User: The target is a DUF1488 domain-containing protein from Caulobacter.

Target sequence: MPKYAFRFDVGHRKFRALGTLVFRDDAEAIAAFAALDAEGMAAELWRPDRKRVLATKLANGTTIVVDQAKP

Starting nanobody, numbered sequentially: EVQLQASGGGFVQPGGSLRLSCAASGSTFGIKMIGWFRQAPGKEREFVSAIGSSRSGISYYADSVKGRFTISRDNSKNTVYLQMNSLRAEDTATYYCAPIGAWLYPGDDKYWGQGTQVTVSS

In silico complex, binder last:
């Protein structure tokens, strides 16, 4: 199963991660990340093996999914 | 005073199991995600597992424990559990439960309480 990280901006562009997480696929990881309450921090969903940000969360809690299907 | 109380630790042989409990006392206002963390002597505290609010119920695991540990939440008892199976010597640590905010904003560690000791040894 693929590995993921939730990376939080804890101020001054310092990031603190919730370790390495495992989900079935990108869709499950994105759903879990969208449901995450980042408590007012900006955050990103990172997939280390592909070196890709799959989604971002703004400080106001809005989650923006990065489009992975671009031609 | 600690608002979250971890318990259920003990001594166990490699391959054994333990179930930890994290009981909330007092107000849980503002607590949306509760996590388990652990610290071995001479090492930094590390993330183990977390579970979201009662609405989501989504569980998160560090890679090192995935497939061996299971987090769950009983909202009627205001308690979070960590079922630990297939324990290894490397799992030996003091285990703490805390709101995720305490991990993300590492300030006064007195919010973490005393934790519960898990020792995995022959």

Advisor: Every structure and effect on binding described here comes from computation, not experiment.

User: What does glutamine in place of the binder's Trp103, in CDR3, do?

Advisor: It is expected to hurt. Tryptophan only grazes the target's Arg16, Ala17 and Leu18, yet with glutamine the model finds no reliable pose. The large ring may help shape the loop.

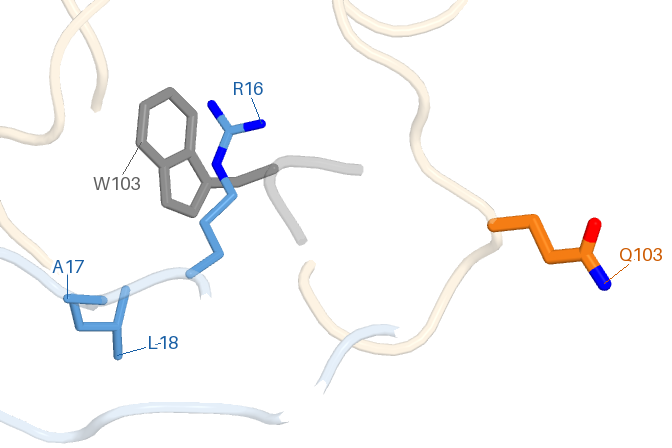
Glutamine in place of Trp103, overlaid on the earlier pose near target Arg16, Ala17 and Leu18, with the old side chain gray, the new orange and the target's residues blue. Dashes in these pictures mark polar contacts in a single prediction; some don't hold up in repeat predictions, and the text doesn't count them.

User: And proline in place of neighboring Leu104?

Advisor: Predicted binding is weaker. Leucine rests against the target's Phe8 and Met41, while the proline variant has no dependable placement. Proline reaches less far and restricts the backbone, either of which could matter.

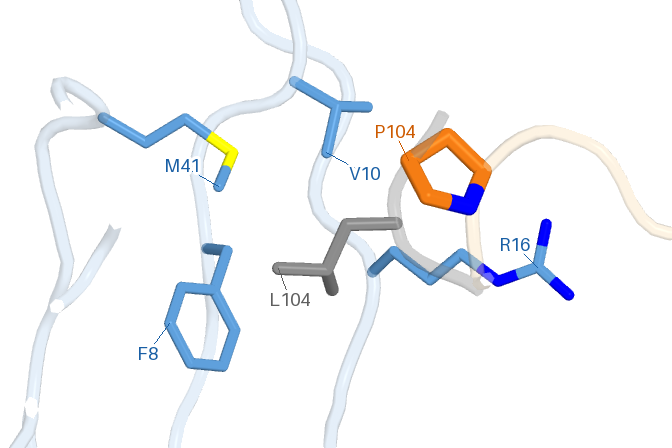
Proline in place of Leu104, overlaid on the earlier pose near target Phe8, Val10, Arg16 and Met41.

User: What about phenylalanine in place of Tyr105, also in CDR3?

Advisor: Computed binding goes up, making this the best design so far. Tyrosine touches the target's Met41; phenylalanine keeps that contact and adds Val10, while the binder's Ile100 picks up target Leu18. Losing the hydroxyl probably suits these nonpolar surroundings.

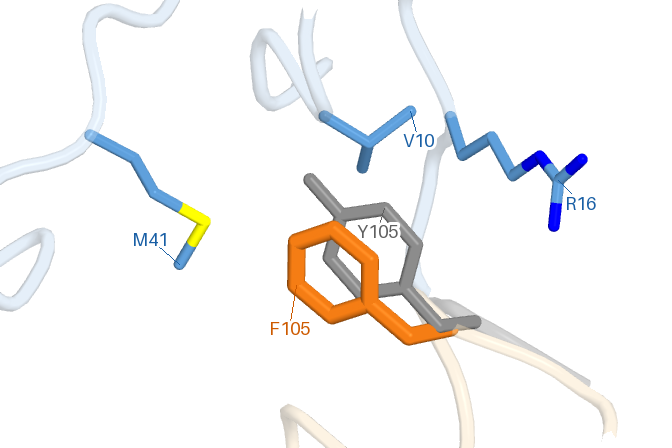
Phenylalanine in place of Tyr105, with the old binder overlaid on the new pose, near target Val10, Arg16 and Met41.

User: Building on that, how does phenylalanine in place of Leu104 fare?

Advisor: It is predicted to be deleterious. Leucine now lies against the target's Phe8, Arg16 and Met41, and the aromatic variant cannot be placed with confidence. Shape seems to matter here as well as hydrophobicity.

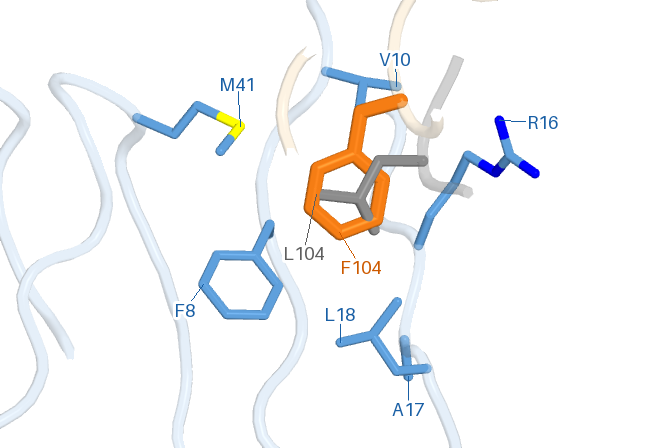
Phenylalanine in place of Leu104, near target Phe8, Arg16, Leu18 and Met41.

User: What happens with arginine in place of Ala102, in CDR3?

Advisor: The design is much less likely to bind, by the model. Alanine has no stable contact with the target, and arginine leaves the pose uncertain, so the contacts do not explain the drop.

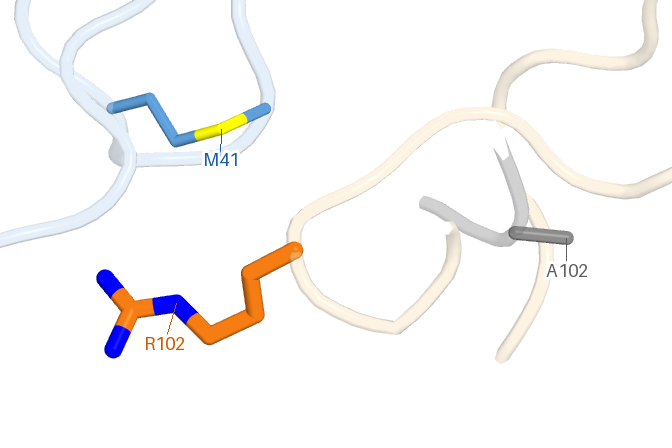
Arginine in place of Ala102, overlaid on the earlier pose near target Met41.

User: And asparagine in place of Leu104?

Advisor: Predicted binding is far weaker, and no trustworthy pose emerges. Asparagine is close to leucine in size, but its polar amide is presumably a poor substitute against the target's Phe8, Met41 and Arg16.

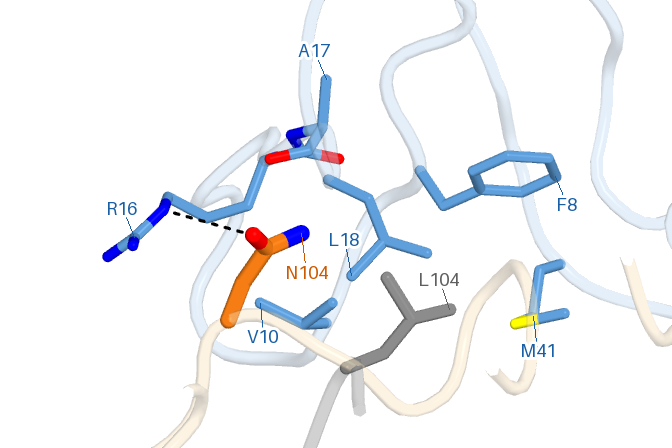
Asparagine in place of Leu104, near target Phe8, Arg16, Leu18 and Met41.

User: Suppose we combine valine in place of Ile58, leucine in place of Gly101 and arginine in place of Ala102?

Advisor: Together they are expected to help, and all are carried forward. In CDR2, valine keeps isoleucine's contact with Ala35 on a target helix. In CDR3, Leu101 reaches the target's Glu39 and Met41, where glycine had no lasting contact, while Arg102 remains unengaged. Framework Phe47 loses target Gly19.

The added leucine packing is a plausible explanation, but this trial cannot assign credit. Arginine alone was expected to hurt badly, so its effect apparently depends on context.

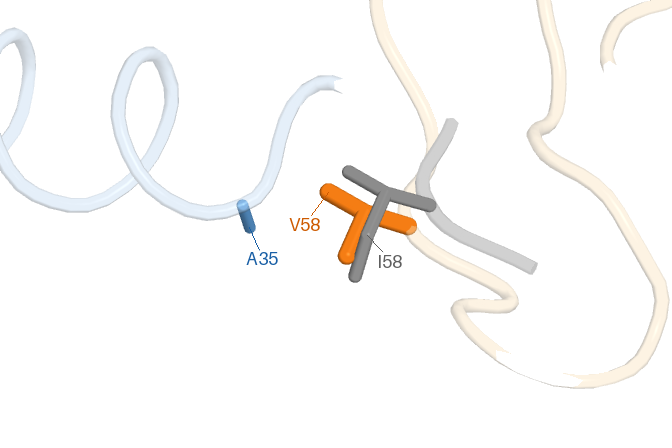
Valine in place of Ile58, near target Ala35.

User: In this background, what does phenylalanine in place of Leu104 do?

Advisor: Computed binding falls sharply. Leucine still sits against the target's Phe8, Arg16 and Met41, and phenylalanine again yields no reliable pose. The rigid ring may simply fit badly.

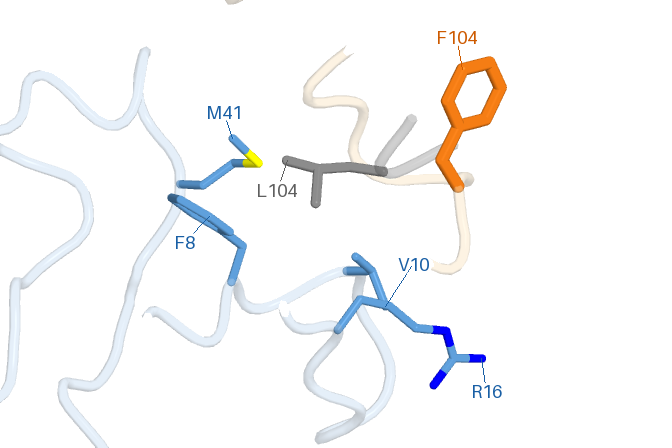
Phenylalanine in place of Leu104, near target Phe8, Val10, Arg16 and Met41.

User: And glutamine in place of Trp103 here?

Advisor: It is expected to hurt greatly. In this design tryptophan hydrogen-bonds to the backbone of target Ala17 and leans on Leu18. Glutamine holds neither, the pose shifts, and framework Lys66 loses its hydrogen bond to the backbone of target Val22. The ring may help set the binder's orientation.

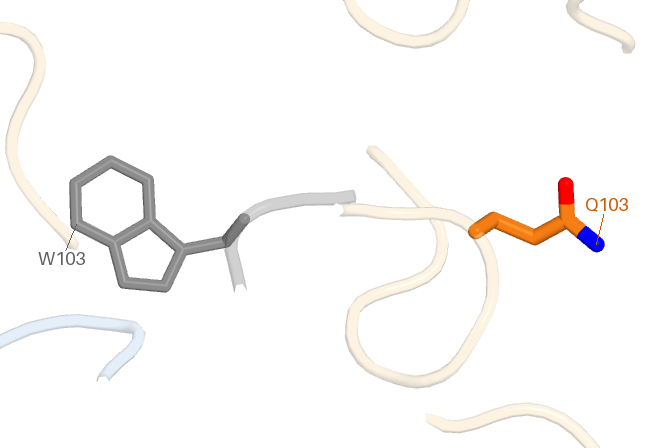
Glutamine in place of Trp103, with the old binder overlaid on the new pose and no target residue near enough to draw.

User: What about glycine in place of Ser53, in CDR2?

Advisor: It is predicted to be neutral, and serine stays. Neither residue makes a steady contact with the target.

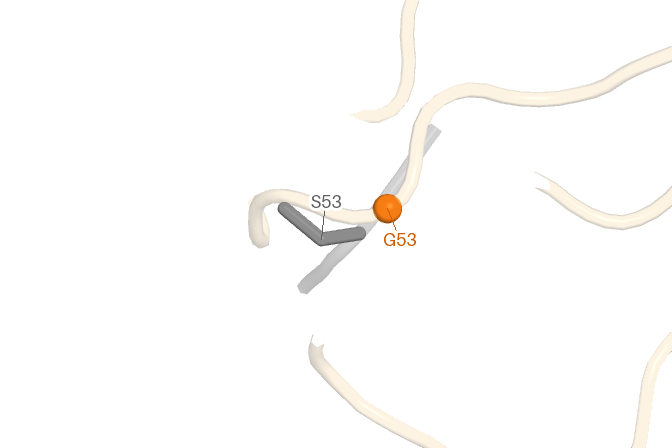
Glycine in place of Ser53, with no target residue near enough to draw.

User: And glycine in place of Ile100, in CDR3?

Advisor: Predicted binding is stronger, giving a new best design so far. Isoleucine rests on the target's Leu18, whereas glycine just brushes Glu39. The binder's Leu101 gains target Phe8, and framework Tyr60 gains target Leu21. Hydrogen bonds are lost from the binder's Met33 backbone to target Glu39, and from Trp103 to the target's Ala17 backbone. Glycine perhaps lets the loop settle so that its neighbor packs better.

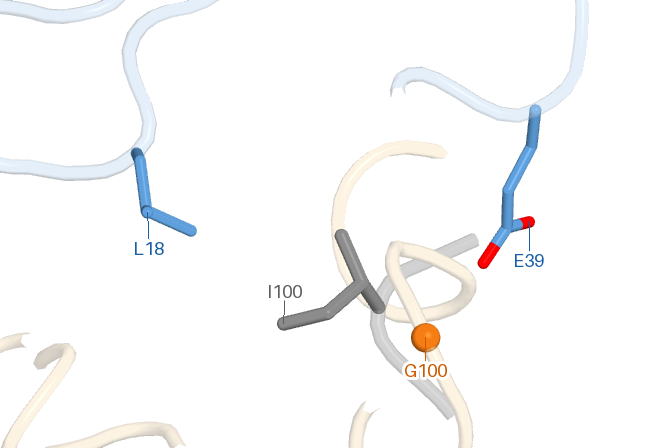
Glycine in place of Ile100, near target Leu18 and Glu39.

User: How about aspartate in place of Leu104, leucine in place of Phe105 and lysine in place of Pro106?

Advisor: The combination is predicted to be strongly deleterious, with no credible pose. Beforehand, Leu104 touches the target's Phe8, Phe105 covers its Val10 and Met41, and Pro106 has no steady partner. Putting a charge against that nonpolar surface could be costly, but the individual effects cannot be separated.

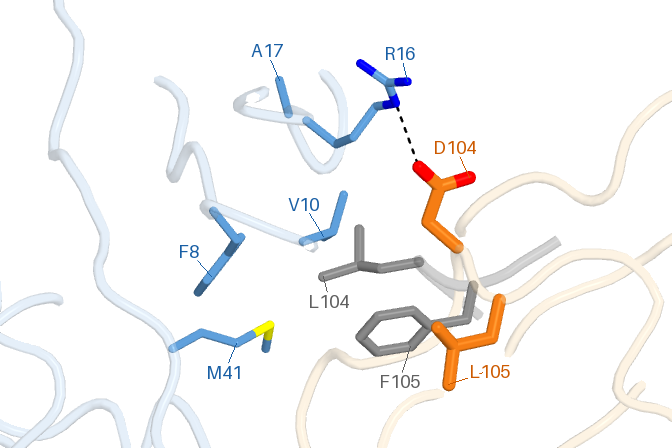
Aspartate in place of Leu104 and leucine in place of Phe105, near target Phe8, Val10 and Met41.

User: What does valine in place of Pro106 do by itself?

Advisor: Computed binding goes down. Neither residue engages the target steadily. The binder's Phe105 gains target Arg16, but Tyr60 loses a hydrogen bond to the backbone of target Leu36. Proline may contribute by stiffening CDR3.

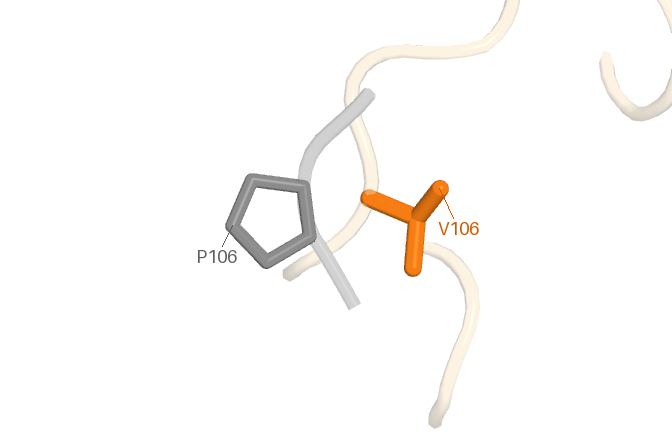
Valine in place of Pro106, with the old binder overlaid on the new pose and no target residue near enough to draw.

User: And glutamate in place of Leu101, proline in place of Trp103 and isoleucine in place of Pro106?

Advisor: This design is far less likely to bind, by the model, and its pose is unresolved. Of the original residues, only Leu101 has stable contacts, packing on the target's Phe8 and Met41 and hydrogen-bonding through its backbone to Glu39. Glutamate could be repelled by Glu39, and relocating a proline could distort the loop; neither is isolated here.

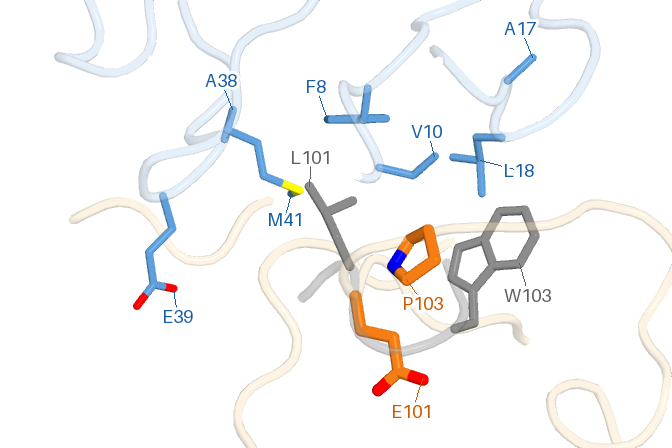
Glutamate in place of Leu101 and proline in place of Trp103, near target Phe8, Leu18, Glu39 and Met41.

User: What about arginine in place of Leu101?

Advisor: Predicted binding is weaker. Arginine lies against the target's Glu39 and hydrogen-bonds to its backbone, but gives up leucine's contacts with Phe8 and Met41. Nonpolar packing seems to be worth more at this position.

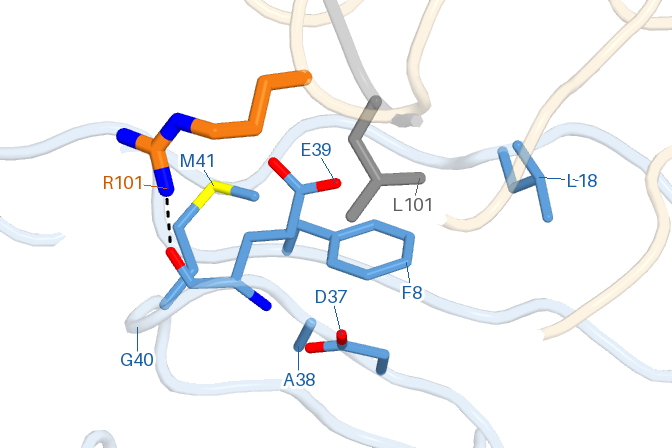
Arginine in place of Leu101, near target Phe8, Glu39 and Met41.

User: In CDR1, how does tyrosine in place of Met33 fare?

Advisor: Computed binding drops steeply. Methionine touches the target's Leu36. Tyrosine keeps that, adds Asp37 and hydrogen-bonds to the backbones of Ala35 and Asp37, while the binder's Lys32 forms a salt bridge with target Asp37. These gains leave the result unexplained: more contacts need not mean better predicted binding.

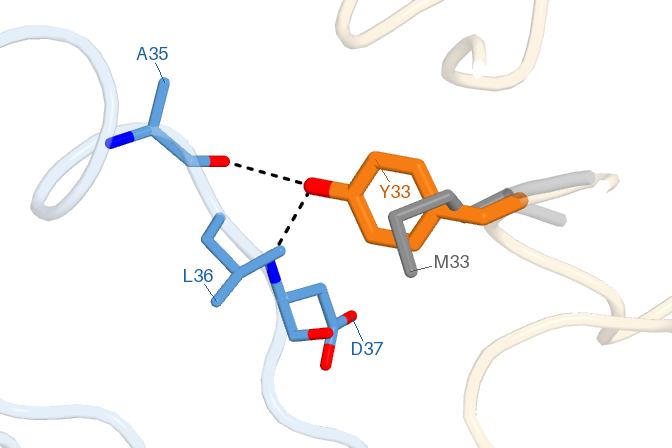
Tyrosine in place of Met33, near target Ala35, Leu36 and Asp37.

User: And proline in place of Val58, isoleucine in place of Leu101 and tyrosine in place of Trp103?

Advisor: The set is expected to hurt considerably. Proline keeps valine's contact with the target's Ala35 but loses Ala32. Isoleucine preserves leucine's contacts and adds target Leu36, and neither aromatic residue at 103 has a steady partner. The binder's Arg102 gains target Met41 and Phe105 gains target Arg16 and Leu18, while Leu104 loses target Phe8. Such mixed changes identify no single cause.

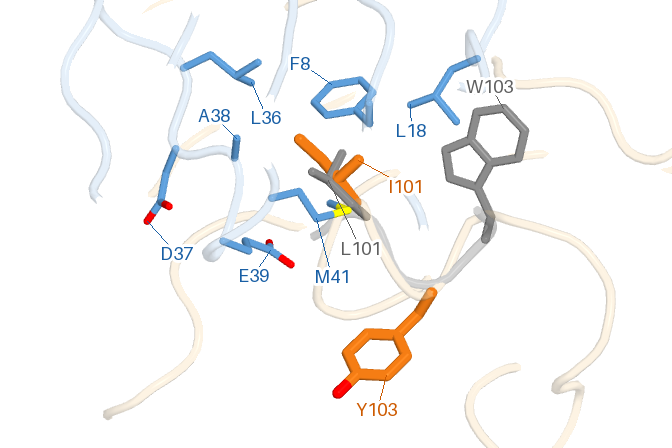
Isoleucine in place of Leu101 and tyrosine in place of Trp103, near target Phe8, Leu18, Leu36, Glu39 and Met41.

User: What does arginine in place of Lys110, in CDR3, do?

Advisor: It is predicted to be beneficial and joins the best design so far. Neither side chain holds on to the target, so the effect is probably indirect. The binder's Arg102 now forms a salt bridge with target Glu39 and a hydrogen bond to its backbone. Leu101 gains target Leu36, although Leu104 loses target Phe8.

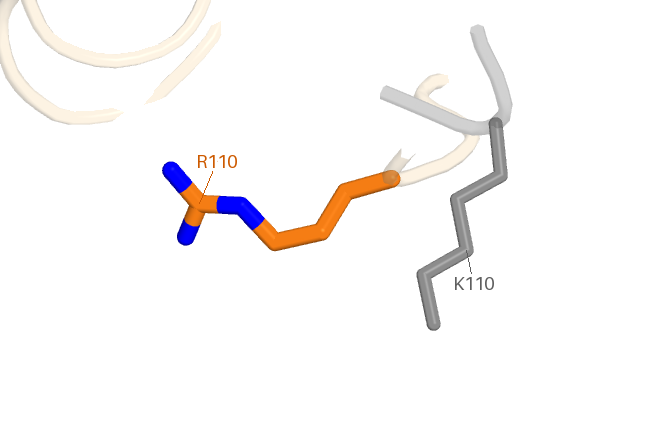
Arginine in place of Lys110, with no target residue near enough to draw.

User: And valine in place of Arg102?

Advisor: Predicted binding is much weaker. Arginine has its salt bridge and hydrogen bond with the target's Glu39 and packs against Glu39 and Met41; valine retains none of this. The binder's Leu101 also loses target Leu18 and Leu36, and Leu104 loses Leu18. New contacts from Phe47, Leu101 and Trp103, to target Leu21, Glu39 and Leu18 respectively, do not compensate. In this background, arginine appears to anchor the loop.

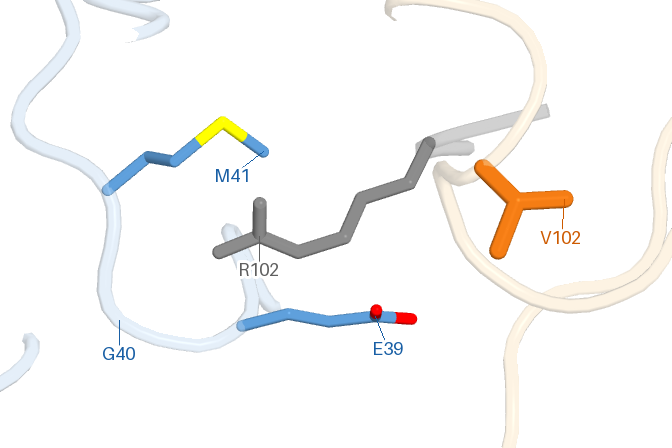
Valine in place of Arg102, near target Glu39, Gly40 and Met41.

User: Which design is best overall?

Advisor: The one carrying Val58, Gly100, Leu101, Arg102, Phe105 and Arg110. Its predicted binding is far stronger than the starting design's, and its interface is modelled with confidence.

Final sequence: EVQLQASGGGFVQPGGSLRLSCAASGSTFGIKMIGWFRQAPGKEREFVSAIGSSRSGVSYYADSVKGRFTISRDNSKNTVYLQMNSLRAEDTATYYCAPGLRWLFPGDDRYWGQGTQVTVSS

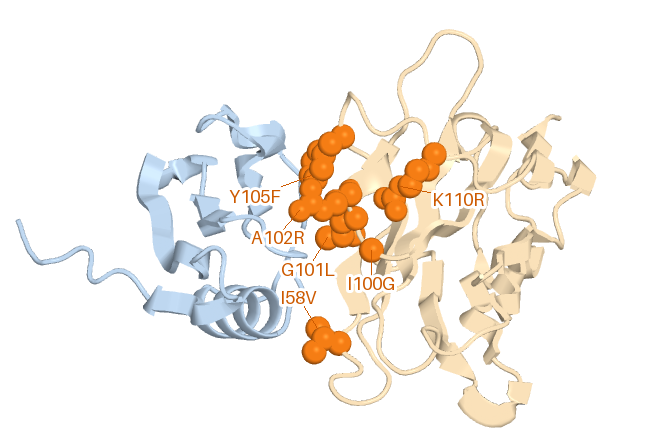
The whole final complex, with the target pale blue, the binder pale orange and side chains that differ from the start as orange spheres.

User: What does this target want from a binder?

Advisor: The predictions favor a nonpolar CDR3 surface with one well-placed positive charge. The binder's Phe105 covers the target's Phe8, Val10, Arg16 and Met41, with Pro106 against Arg16. Leucines at 101 and 104 meet target Leu18, and Leu101 also reaches Leu36. Arg102 pairs with target Glu39, but is favored only in a suitably remodelled loop. Gly100, Trp103 and Arg110 seem to support that arrangement.

Outside CDR3, Met33 meets target Leu36, and Val58 lies on the helix at Ala32 and Ala35. The framework contributes too, though it was not varied: Phe47 touches target Leu18, Tyr60 packs on Phe6, Leu21, Ala32 and Leu36 and hydrogen-bonds to the backbones of the last two, and Asp63 pairs with target Lys3 and contacts Thr20.

The predictions argue against polar, aromatic or proline replacements at binder position 104, charge at 101, glutamine at 103, tyrosine at 33, and valine at 106 or, once the salt bridge has formed, at 102.